Designing a minibinder against a YokE-like PH domain protein

The target is a YokE-like PH domain-containing protein from Eubacteriales.

Target sequence: MKLKYDEADMHAQLVKVLYPDETAMFPVYCVYNDKSFMGSAMEYGYLAVTDKGRLLMIRYDFIGDGNCGSCPLTAIKRLKIKKLLIGQYKLEFTLITDGKDYKTTVQIAPKMAFGAFPHQYANLNMLLDALRPYIA

Starting binder sequence: MYSEEEKAILLQMVGMYISIRDSGELKEFRKMVVKILKKMGLDELLKFLNKDGSVKVKEVRKVLKQ

Folding the sequences together gives this model.
């Protein structure tokens, strides 16, 4: 299955998971790195918030097989945001789903290679602003 | 000469590397990429991946522009 590395693909995939009257805001390319007991595989994908108060996590394995998770922003129990040495961000979410904690780590660069995501930096800054109320 | 599938894989290698390179996880990244490429029979693409897990971004760019 062919993988696309551009903003057009990002928007196309978001449209598939949005409700008809819902708008995705500030989407970014990111890497998901969920460390599990039995190991982990880094996944890539897209992170966004919506005007209906949802957090969207579109994930693909390395070869492009994917899924989407979402939750209300109010399901964020804990959020840590770390700015790393060369300007990358590490977002550590603890989400409450059906009374259980679900932890996920999202890594985001402010600029992607080859000009593929020209709005990445602006979207990242706005996404961080939108998520700031949920930082513990 | 690289197929469209190979070019797509190289693009995602670059995108993932760029996103995680500052976090100290290049060894885990390298281990994952090596395992997957060998399973797919795409070992030739490993030449774009350094031993420390960094990606030869300039070399990938050259492949994508051909």
């Amino acid at each position: 299955m062919k993988l696309k590395y551009d903003e057009a693909d990002m928007h196309a995939q978001l449209v598939k998971v949005l409700y008809p009257d819902e708008t995705a805001m500030f989407p970014v390319y990111c890497v998901y790195n969920d460390k599990s007991f039995m190991g982990s595989a880094m996944e890539y994908g897209y992170l966004a918030v919506t005007d209906k108060g949802r957090l969207l996590m579109i994930r693909y394995d390395f070869i492009g097989d994917g899924n989407c998770g979402s939750c209300p922003l109010t399901a964020i129990k804990r959020l840590k945001i770390k700015k790393l040495l060369i300007g990358q961000y590490k977002l550590e979410f603890t989400l409450i789903t059906d009374g259980k904690d679900y932890k996920t780590t999202v890594q985001i660069a402010p600029k992607m290679a080859f000009g593929a995501f020209p709005h990445q930096y602006a979207n990242l800054n706005m996404l961080l602003d939108a998520l700031r109320p949920y930082i513990a | 000469m690289y197929s469209e599938e190979e070019k797509a894989i190289l693009l995602q290698m670059v995108g993932m590397y760029i996103s995680i390179r500052d976090s100290g996880e290049l060894k885990e990244f390298r281990k994952m990429v090596v395992k997957i490429l060998k399973k797919m029979g795409l070992d030739e693409l490993l030449k774009f991946l350094n031993k420390d897990g960094s990606v030869k971004v300039k070399e990938v760019r050259k492949v994508l522009k051909q």

All structures and binding effects here are computed, not measured.

Variant 1. Judged against the starting design, the binder changes M16E, S23W and V57M greatly diminish predicted binding. In the starting design, M16 of helix 1 lies against target V31, M42, E43, Y44 and F62, loop residue S23 hydrogen-bonds to target Q107, and V57 of helix 4 touches target F114. The variant has no reliable placement, so its contacts are unknown. Burying a charge in the largely hydrophobic site of M16 is one plausible cost.

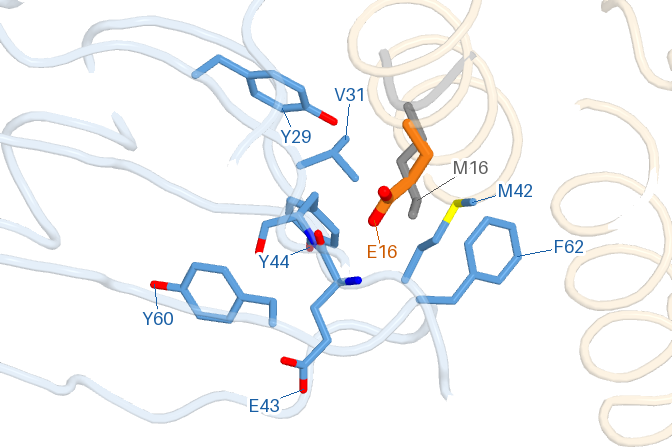
M16E overlaid on the earlier pose near target V31, M42, Y44 and F62, with the old side chain gray, the new one orange and target residues blue. Dashes in these pictures mark polar contacts in a single prediction; the discussion ignores those that don't recur across predictions.

Variant 2. The changes are S23E, E28K and V60I, and the predicted verdict is strongly destabilizing for binding. On helix 2, K28 hydrogen-bonds to target N33 but gives up the salt bridge E28 makes with target K35, which may now repel it. Neither E23 nor I60 holds a steady contact. The binder shifts, and its D22 loses hydrogen bonds to the backbone of target L85 and I86.

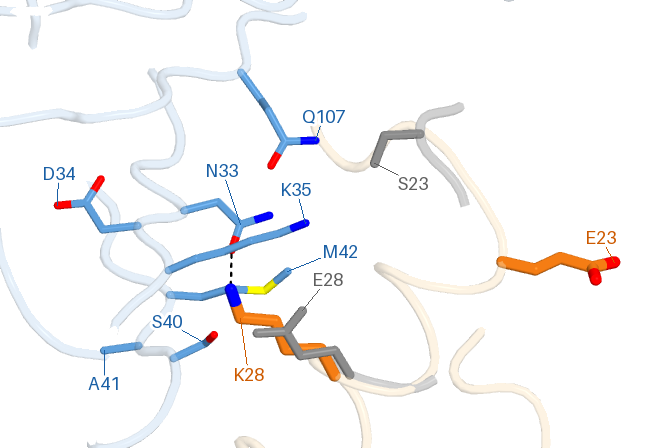
E28K and S23E near target N33, K35, S40 and Q107.

Variant 3. With L11R, M13E and R61Y, the complex is predicted to hold about as tightly as before. R11 keeps target Y5 but loses F114, while E13 and Y61 still touch target F62 and F114, respectively. These positions seem to have some latitude, perhaps because different long or aromatic side chains can rest against a ring. The starting sequence remains the working design.

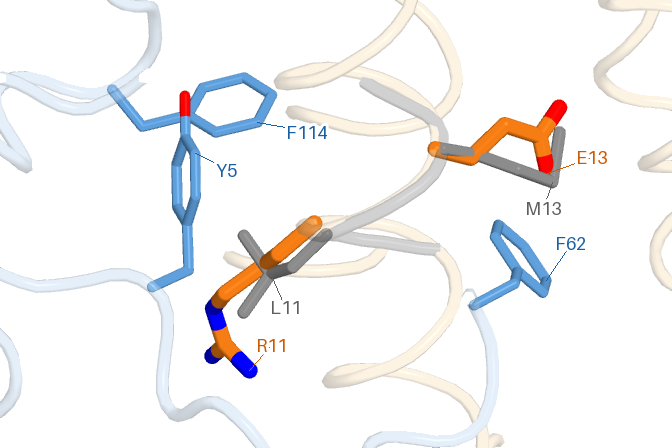
L11R and M13E near target Y5, F62 and F114.

Variant 4. Together, E25D and R61E enhance predicted affinity. The shorter D25 keeps the hydrogen bond to target N33 and the salt bridge to K35, gives up Q107 and K90, and now touches M42. E61 stays against target F114. Binder I20 also gains target M42, and binder M32 and L37 gain F62. Closer hydrophobic packing may explain the gain, though neither change is tested alone. Both carry forward into the working design.

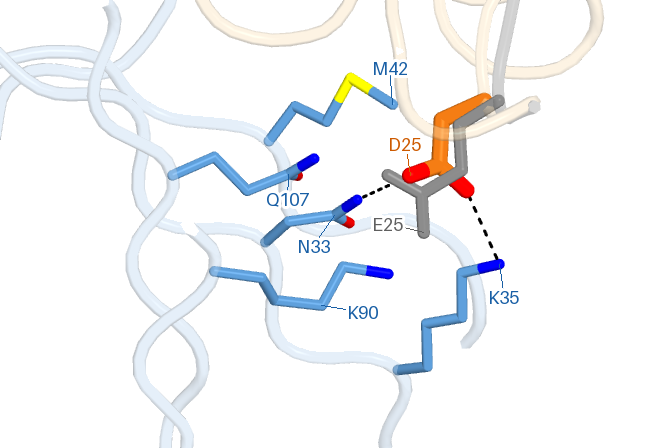
E25D near target N33, K35, M42, K90 and Q107.

Variant 5. Against the working design, G15P, D25R and L37T are predicted to make a much poorer binder. R25 still reaches target N33 and M42 but cannot form a salt bridge with K35, and T37 leaves target F62. P15 meets target Y5 and Y29, which glycine only grazes, yet proline lacks a backbone NH and may distort helix 1.

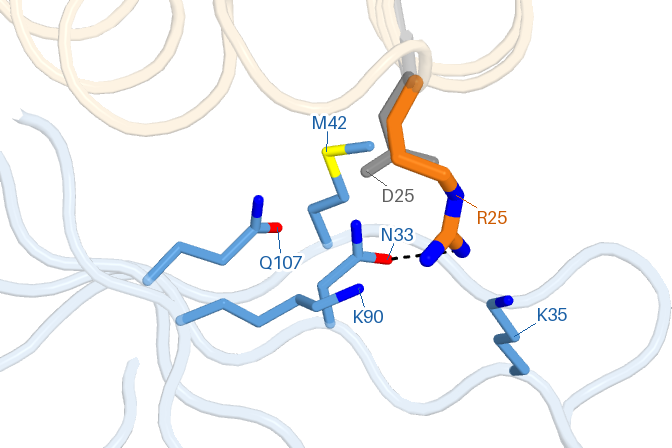
D25R near target N33, K35 and M42.

Variant 6. Judged against the working design, Q12P, I20T and E61K diminish predicted binding. P12 touches target Y44 and F62 but loses glutamine's hydrogen bonds to Y29 and the K4 backbone, and may strain the helix. The smaller, more polar T20 keeps target V31 and M42 but loses Q107. K61 remains on target F114. New hydrogen bonds from binder D22 to the target backbone apparently do not compensate.

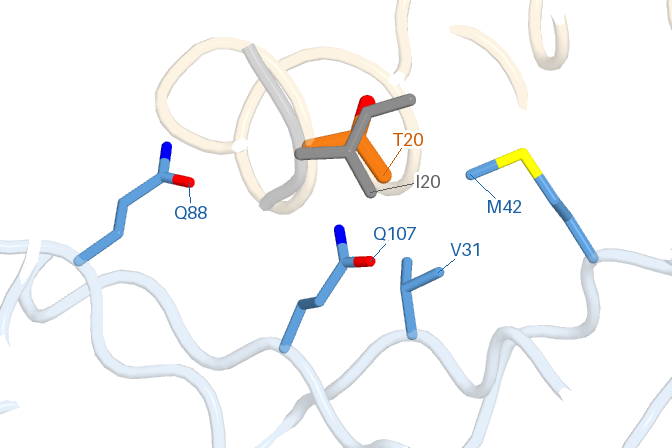
I20T near target V31, M42 and Q107.

Variant 7. The changes are I20T and V60N, and the computed verdict is strongly destabilizing. No dependable pose emerges. Both changes put polar groups where hydrophobic ones meet the target, I20 at V31, M42 and Q107, and V60 at F114. Since variant 6 keeps a pose with T20, suspicion falls on N60 or the combination.

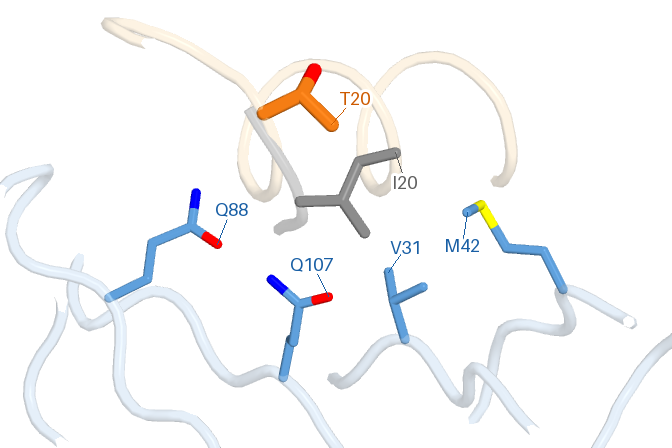
I20T near target V31, M42, Q88 and Q107.

Variant 8. The complex carrying L11I, M16Q and E61D is predicted to be far weaker, and the binder docks differently. Q16 leaves the site around target V31, M42 and Y44 to hydrogen-bond with the backbone of K111 and A113. I11 moves to target V31, N33 and Q107, and D61 to S40 and A41. As in variant 1, replacing M16 accompanies loss of the original pose, suggesting that it is an anchor.

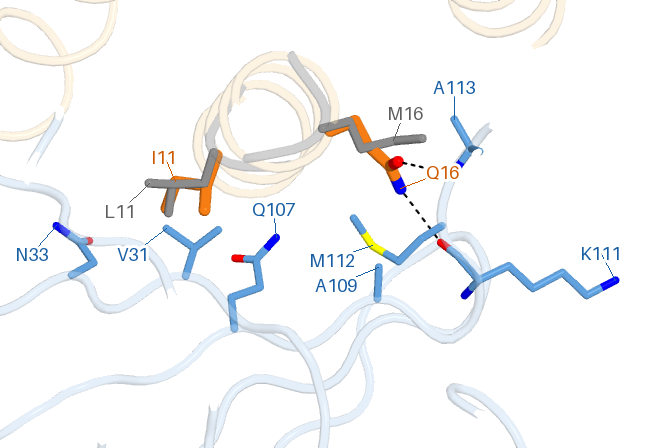
M16Q and L11I, with the old binder overlaid on the new pose, near target V31, N33, Q107, K111 and A113.

Variant 9. The M13H and D25G pair reduces predicted affinity. H13 only brushes target F62, and binder I9 and L37 lose that ring, although F29 gains it. Glycine has no side chain to keep the bonds of D25 with target N33 and K35, and may also loosen the loop.

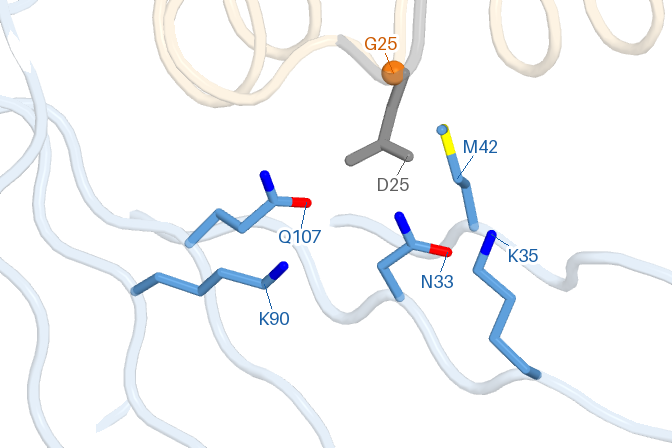
D25G near target N33, K35 and M42.

Variant 10. Against the working design, Q12R, S19T and I36D are predicted to make a better binder. R12 trades its old hydrogen bonds for ones to target Y44 and the F62 backbone, and lies against both rings. T19 extends serine's contact with target V31 to C30, Q107 and I108, plausibly because its methyl fills spare room. D36 keeps target F62 and adds I63. Credit cannot be divided, and all three changes enter the working design, where D25 now hydrogen-bonds to target Q107 in place of N33 and K35.

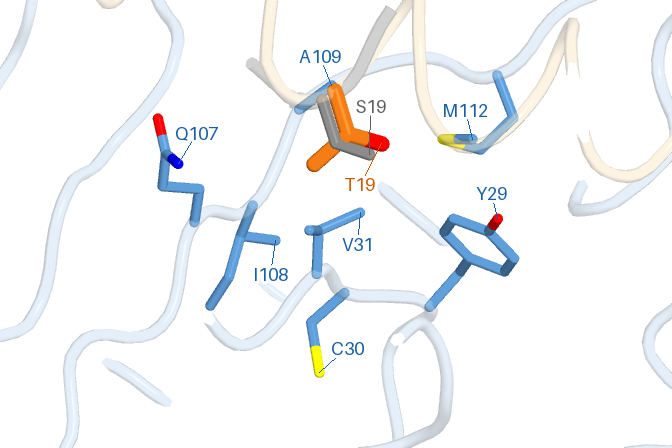
S19T near target C30, V31, Q107 and I108.

Variant 11. Judged against the new working design, E61L and L64I leave predicted binding about the same. L61 touches target F114 as glutamate does, while I64 no longer touches it steadily. This end of helix 4 seems to contribute little that is specific. Neither change is kept.

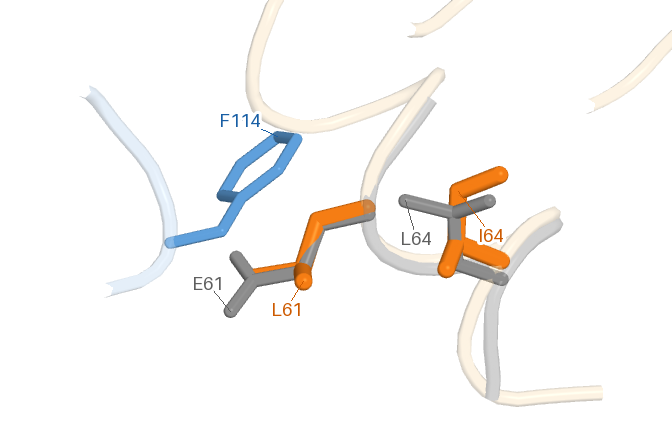
E61L and L64I near target F114.

Variant 12. The changes are G15V, F29K and V33L, and the predicted verdict is strongly destabilizing. K29 and L33 retain target M42 and F62, respectively. V15 presses on target Y29 and M112, while neighboring binder M16 loses V31, E43 and its backbone hydrogen bond to Y29. Added bulk at position 15 may wedge the helix away, and replacing F29 could also weaken the binder's core.

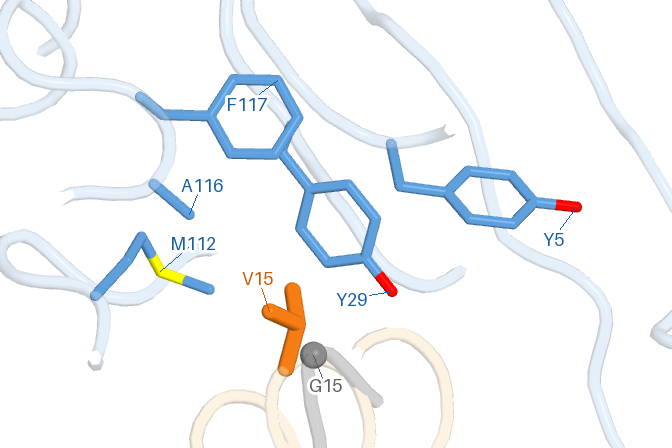
G15V near target Y5, Y29 and M112.

Variant 13. With I18V, E28Q and L64V, the modelled complex is about as tight as the working design's, which is retained. V18 loses target M112 but keeps its backbone hydrogen bond to Q88, and V64 loses F114. Q28 preserves hydrogen bonds to target N33 and S40 without the K35 salt bridge, so hydrogen bonding may matter more here than negative charge.

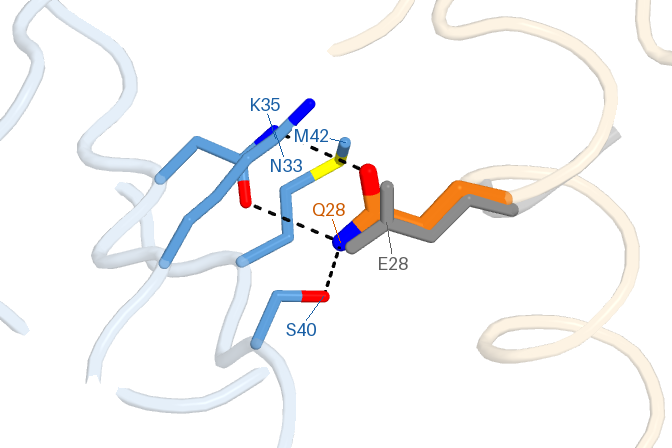
E28Q near target N33, K35, S40 and M42.

Variant 14. The I20T, S23L and D25T combination reduces predicted affinity. T20 keeps target V31 and Q107 and adds M42, so lost packing there is no explanation. L23 and T25, however, both forfeit hydrogen bonds to target Q107, and binder D22 lets go of target L85. A less secure loop is a plausible cause.

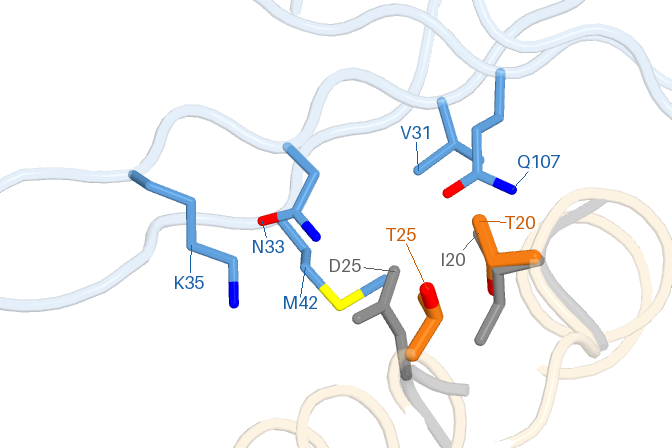
I20T and D25T near target V31, N33, M42 and Q107.

Variant 15. Against the working design, T19K and E61M are predicted to make a much poorer binder, with no trustworthy pose. T19 nestles among target C30, V31, Q107 and I108, where a long, charged lysine probably cannot fit. Position 61, beside target F114, accepts leucine in variant 11, making K19 the likelier cause.

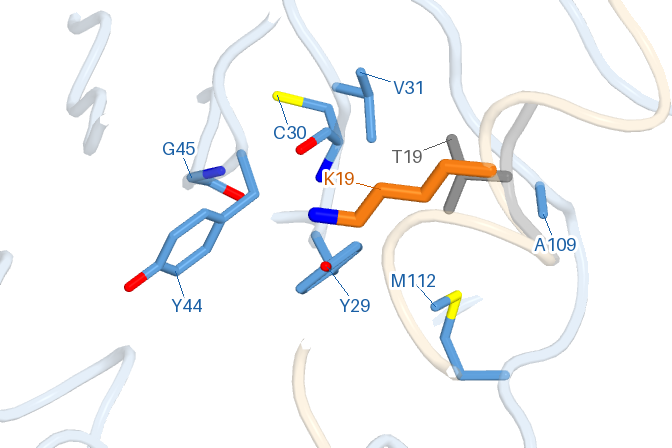
T19K overlaid on the earlier pose near target Y29, C30 and V31.

Variant 16. Judged against the working design, M13Q and E28F diminish predicted binding. Q13 still touches target F62, though binder M16 and M32 lose it. F28 keeps target M42 but loses the polar bonds to N33, S40 and K35. The contrast with Q28 again suggests that hydrogen bonding matters here.

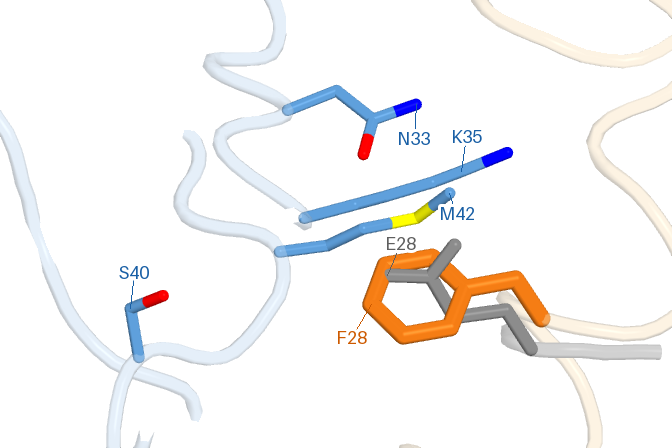
E28F near target N33, K35, S40 and M42.

The best design overall is variant 10, which carries Q12R, S19T, E25D, I36D and R61E. It is predicted to bind better than the start, with a confidently modelled interface.

Final binder sequence: MYSEEEKAILLRMVGMYITIRDSGDLKEFRKMVVKDLKKMGLDELLKFLNKDGSVKVKEVEKVLKQ

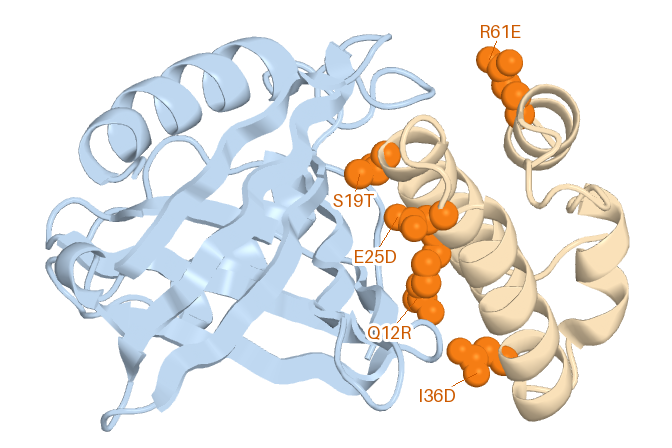
The final complex, with the target pale blue, the binder pale orange and side chains that differ from the start as orange spheres.

What does this target want? Because the changes come in groups, each preference is an inference. On binder helix 1, the predictions favor hydrophobic M16 and I20 against the strands around target V31, glycine at 15, compact threonine at 19, and arginine at 12 beside target Y44 and F62. In the binder's loop they favor D22 against the backbone of target L85 and I86, and the short polar S23 and D25 near target Q107.

On helix 2, the predictions favor glutamate or glutamine at 28 for target N33 and S40, and hydrophobic residues at 29, 32, 33 and 37 over target M42 and F62, with aspartate accepted at 36. On helix 4 they favor keeping V60 against target F114, while 61 and 64 are more permissive. They disfavor proline in helix 1, bulk at 15, polar replacements at 16 and 20, lysine at 19, larger residues at 23, and positive charge facing target K35.